# Nanobody mutations against a Fusobacterium IrrE-like protein

The target is the IrrE N-terminal-like domain-containing protein from Fusobacterium.

Target sequence: MKKMTNKRKKEILKLINDLHFEFGTKNPLRLCNGLGIDVVSANIEMKGLYTEVFSSKLIIIQNLLDDFAKLFVVGHELFHALEHDCEQVRFFRECTGFKTNIYEEEANFFATHLLEDCISFHQDEIADLEIAEELGKYLDI

Starting nanobody: QVQLVESGGALVQPGGSLRLSCAASGFTGRIHLMRWYRQAPGKEREWVAGMPSRDGSTSYEDSVKGRFTISRDDARNTVYLQMNSLKPEDTAVYYCNVIYSGSYWGQGTQVTVSS

All structures and binding outcomes here are computed predictions, and none has been measured.

## The CDR1 and CDR3 contacts near target Leu82

The first variant is R35T (numbering is sequential along each chain). Binder Arg35, in CDR1, forms a salt bridge with target Glu83 and hydrogen-bonds to the backbone of target Leu82. Adding R35T should make binding far weaker, so the starting design remains the reference. The variant cannot be placed reliably on the target, but threonine may simply be too short to fill arginine's space.

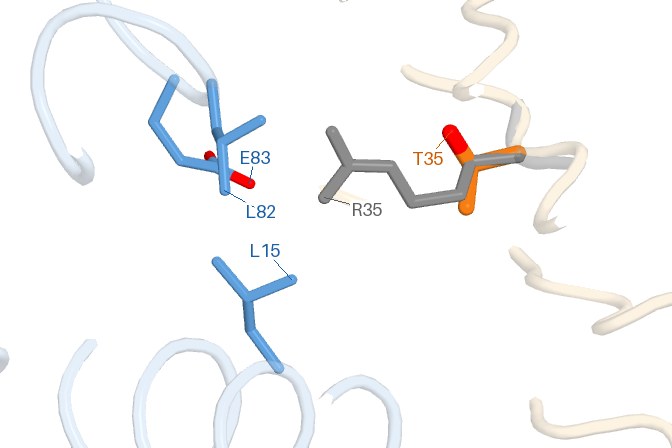
R35T laid onto the reference pose, with the old side chain gray, the new one orange and target Leu15, Leu82 and Glu83 blue. These views use one predicted model apiece and draw its polar contacts as dashes; a bond that most other predictions lack is treated as absent in the text.

S101T and S103G both change CDR3. Ser101 grazes target Leu35 and Lys57, while Ser103 rests against target Leu82 and hydrogen-bonds to its backbone. The modelled interface after these mutations is plausibly more stable, and the pair joins the reference. Thr101 remains peripheral, but Gly103 makes a backbone-to-backbone hydrogen bond with target Ala81. Elsewhere, binder Pro52 meets target Phe21, and binder Arg35 loses its hydrogen bond. Removing the side chain at 103 may let the two backbones fit more closely.

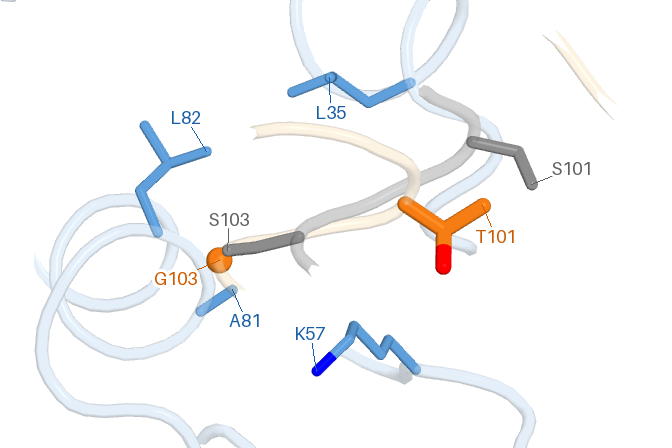
S103G and S101T beside target Leu35, Lys57, Ala81 and Leu82.

## CDR2 at target Phe21 and Glu22, and the CDR3 edge

The next variant combines R54K, D55I and Y100F. Arg54 and Asp55 lie against target Phe21, Arg54 also hydrogen-bonds to target Phe21 and Glu22, and Tyr100 brushes target Leu35. With these mutations, the binder is predicted to grip worse, and the reference stands. Lys54 keeps the packing without either hydrogen bond, Ile55 has no steady contact, and Phe100 remains marginal. The CDR2 losses may outweigh new bonds from binder His32 and Ser53 to target Glu22.

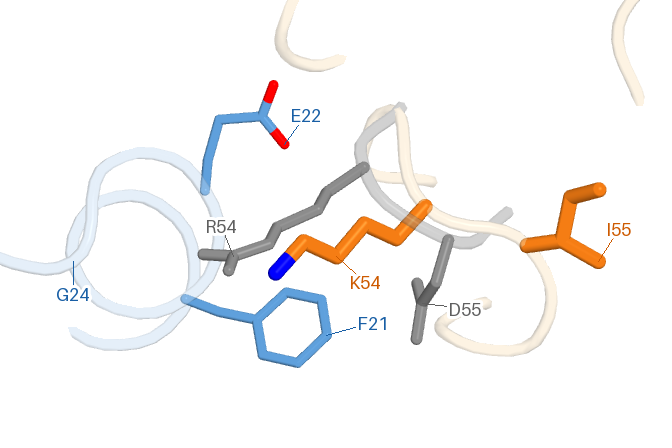
R54K and D55I beside target Phe21, Glu22 and Gly24.

P52V replaces a CDR2 proline that sits against target Phe21. The predicted outcome is a gain of affinity, and Val52 is carried forward. Valine reaches target Asp18, Phe21 and Glu22, while binder His32 gains a hydrogen bond to that glutamate. These target residues share one helix face, which a compact, branched side chain probably covers better than the proline ring.

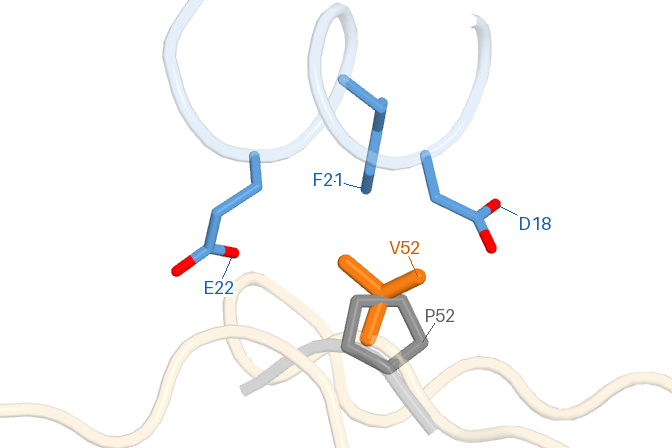
P52V beside target Asp18, Phe21 and Glu22.

T101S restores serine where Thr101 now leans on target Leu35. This mutation should leave binding about the same, so the reference keeps threonine. Ser101 only skims target Leu35, Ile37 and Lys57. The methyl group seems dispensable, which points to S103G as the useful half of the earlier pair.

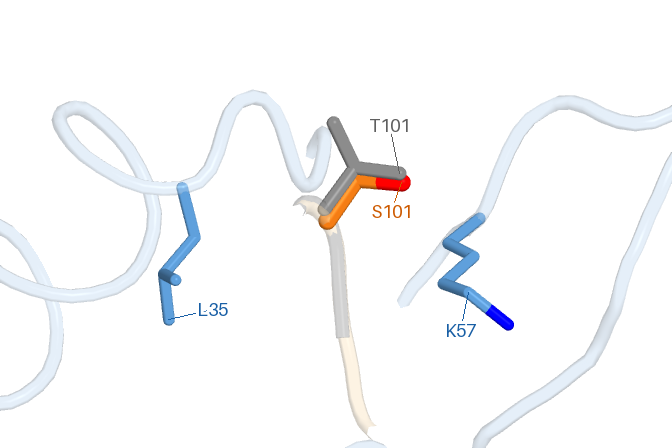
T101S beside target Leu35 and Lys57.

V52L, R54V and T101K come together. Val52 covers target Asp18, Phe21 and Glu22, Arg54 touches and hydrogen-bonds to the latter two, and Thr101 contacts target Leu35. The computed interface is plausibly as stable as before, and the reference is unchanged. Leu52 still covers target Asp18 and Phe21, Val54 retains the packing and its backbone bond to target Glu22, and Lys101 makes little contact. Arginine thus seems replaceable at 54, although opposing effects could be cancelling.

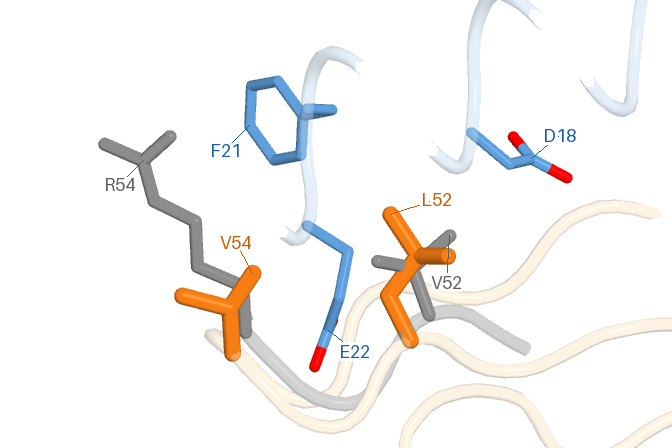
V52L and R54V beside target Asp18, Phe21 and Glu22.

V52G and I99L alter that same valine and an isoleucine resting on target Leu82. With both, the binder is expected to hold the target less well, and neither is kept. Leu99 preserves its contact, but Gly52 hardly reaches target Glu22, and binder Arg30 and His32 lose their hold on that glutamate. Lost packing at 52 is the likelier cause, though it is not tested alone.

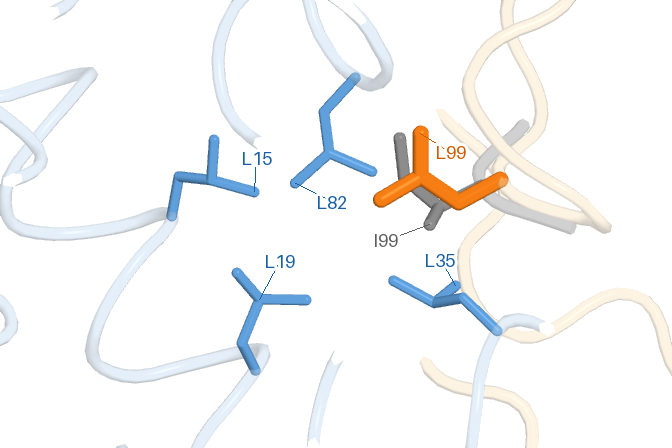
I99L beside target Leu15, Leu19, Leu35 and Leu82.

Another variant carries S53K, T101S and G103D. Ser53 brushes target Glu22, Thr101 contacts target Leu35, and Gly103 bonds to the backbone of target Ala81. Adding these should make binding much weaker, so they are dropped. Lys53 and Ser101 make only glancing contacts. Asp103 keeps the backbone bond and meets target Leu82, while binder Tyr37 loses its bond to target Glu83 and binder Arg54 its packing against target Phe21. A carboxylate near target Glu83 and Asp85 may be repelled, but Lys53 could also contribute.

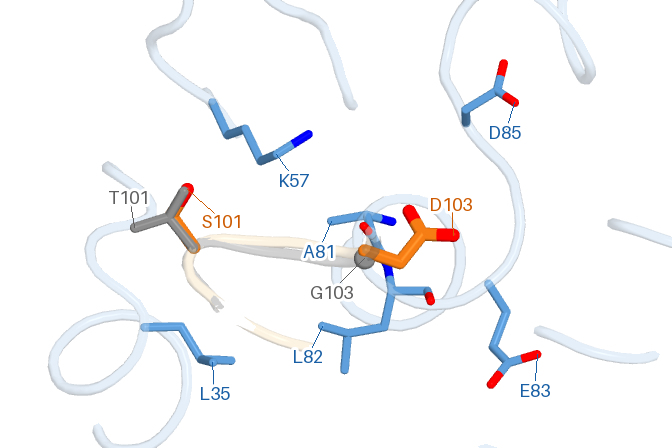
G103D and T101S beside target Leu35, Lys57, Ala81, Leu82, Glu83 and Asp85.

Y104K replaces a CDR3 tyrosine lying against target Lys57. The prediction is essentially no change in affinity, and Tyr104 stays. Lys104 forms a salt bridge with target Glu87, while binder Tyr37 loses its bond to target Glu83. Surface salt bridges compete with water, so this may be an even trade.

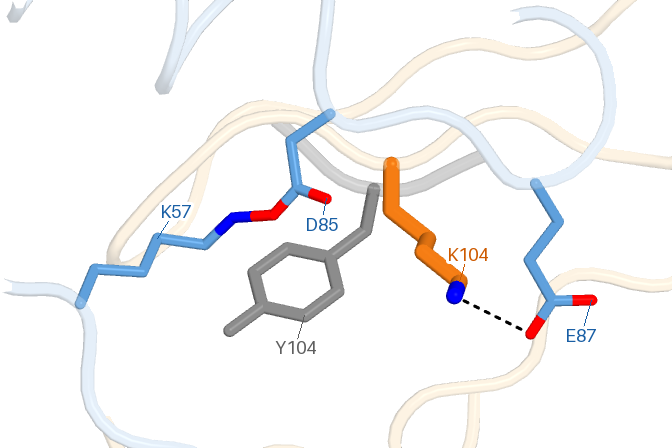
Y104K beside target Lys57, Asp85 and Glu87.

## The target helices bearing Asp18 and Glu83

R35H changes the arginine that pairs with target Glu83. With histidine, the binder is predicted to grip about the same, and the reference keeps Arg35. His35 has no lasting target contact, while binder Leu33 gains one with target Leu19. The salt bridge therefore looks optional, and threonine's earlier problem may have been size or shape.

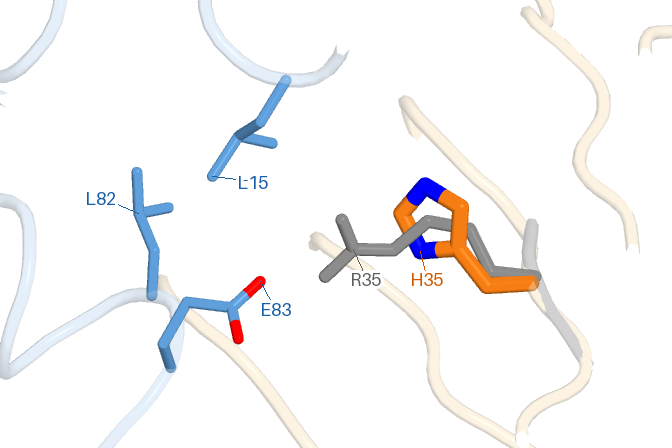
R35H beside target Leu15, Leu82 and Glu83.

R35Y, D55N and I99Y replace residues that contact target Glu83, Phe21 and Leu82, respectively. The modelled interface is plausibly more stable, and all three enter the reference. Tyr35 lies against target Asp18 and hydrogen-bonds to it. Tyr99 spans target Leu15, Leu82 and Glu83, bonding to the glutamate. Asn55 has no steady contact, and binder Gly103 now bonds to the backbone of target Leu82. Tyrosine's ring and hydroxyl likely suit this mixed hydrophobic and acidic surface, though no single mutation can be credited.

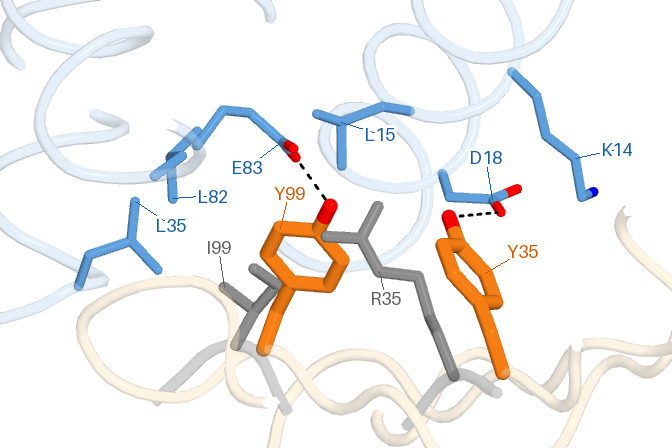
I99Y and R35Y beside target Lys14, Leu15, Asp18, Leu35, Leu82 and Glu83.

L33H changes a CDR1 leucine nestled against target Asp18 and Leu19. Adding it should weaken binding greatly, so Leu33 stays. His33 touches both plus target Glu22, and bonds to the backbone of target Asp18. However, the binder shifts, and its Tyr35 and Tyr99 lose their packing against target Asp18 and Leu15, respectively. The rigid polar ring seems to fit only at its neighbors' expense.

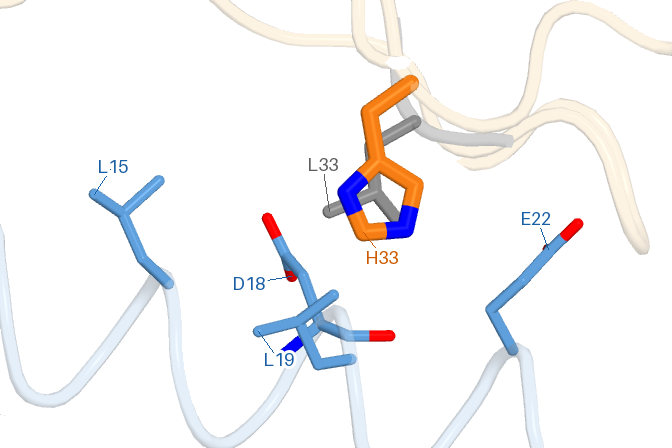
L33H beside target Leu15, Asp18, Leu19 and Glu22.

Y35V and T101P replace the tyrosine on target Asp18 and a threonine now skimming target Leu35, Ile37, Lys57 and Leu82. The predicted outcome is a large loss of affinity, and the reference holds. No reliable pose emerges, so contacts cannot explain it. Valine is short and β-branched like the earlier threonine at 35, though proline might also distort CDR3.

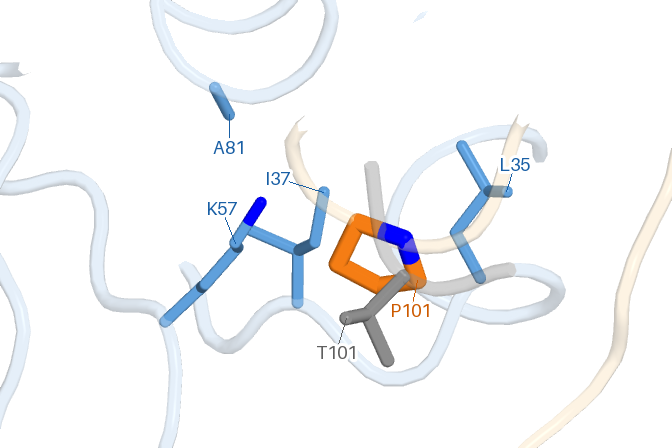
T101P laid onto the reference pose, beside target Leu35, Ile37, Lys57 and Ala81.

H32T and L33Y change neighbors in CDR1. His32 touches target Glu22 and Phe23, bonding to the glutamate, and Leu33 contacts target Asp18 and Leu19. With this pair, the binder is expected to grip far worse, and neither is kept. Its placement on the target is uncertain. Threonine may be too short or tyrosine too bulky.

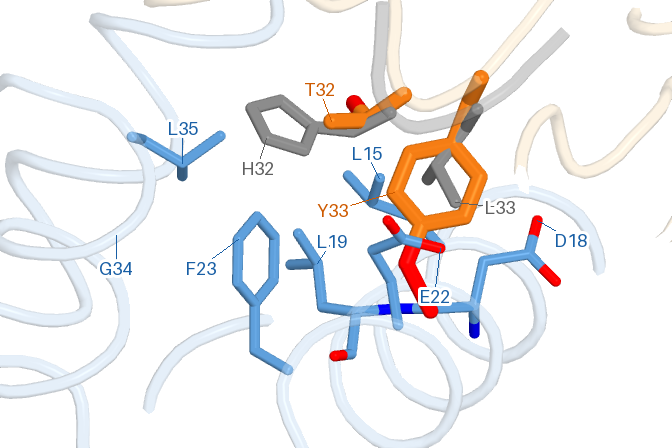
L33Y and H32T beside target Leu15, Asp18, Leu19, Glu22, Phe23, Gly34 and Leu35.

S53R, R54H and G103V span CDR2 and CDR3. Ser53 and Arg54 bond through their backbones to target Glu22, the arginine adding packing and a side-chain bond, while Gly103 bonds to target Leu82. The predicted interface is much less stable, so the reference stands. The binder's backbone bonds survive, but His54 lacks the side-chain bond, binder Arg30 loses its salt bridge to target Glu22, and Val103 meets target Leu82 and Glu83. Crowding at 103 or disturbance around target Glu22 could be responsible.

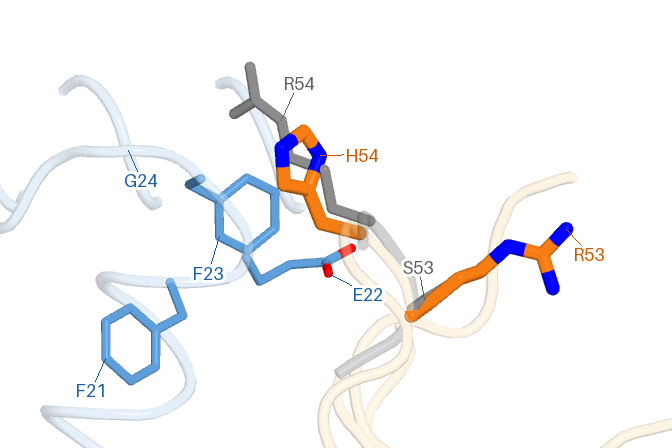
R54H and S53R beside target Phe21, Glu22, Phe23 and Gly24.

## The whole interface

The best design carries R35Y, P52V, D55N, I99Y, S101T and S103G, and is predicted to bind far better than the start.

Its sequence: QVQLVESGGALVQPGGSLRLSCAASGFTGRIHLMYWYRQAPGKEREWVAGMVSRNGSTSYEDSVKGRFTISRDDARNTVYLQMNSLKPEDTAVYYCNVYYTGGYWGQGTQVTVSS

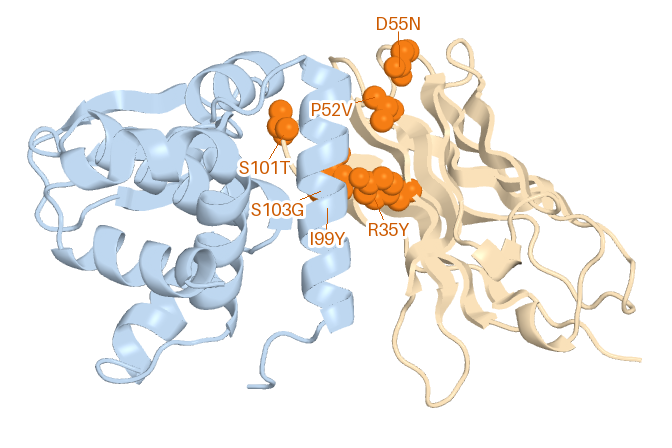
The final complex, with the target pale blue, the binder pale orange and side chains that differ from the start as orange spheres.

The predictions favor close packing along the target helix bearing Asp18, Leu19, Phe21 and Glu22. The binder supplies this through leucine at 33 and an aliphatic residue such as valine at 52, while its Arg30, His32 and CDR2 backbone hold target Glu22. They also favor tyrosines at 35 and 99, introduced together, to cover the surface from target Asp18 to Glu83, and glycine at 103 against the target backbone. Binder positions 101 and 104 look more tolerant.

They disfavor short β-branched residues at 35, rings at 33 and probably glycine at 52. Long basic residues at 53 and aspartate or valine at 103 are also suspect, though those changes only appear together. Overall, the modelled interface rewards a good fit more than an added salt bridge or hydrogen bond.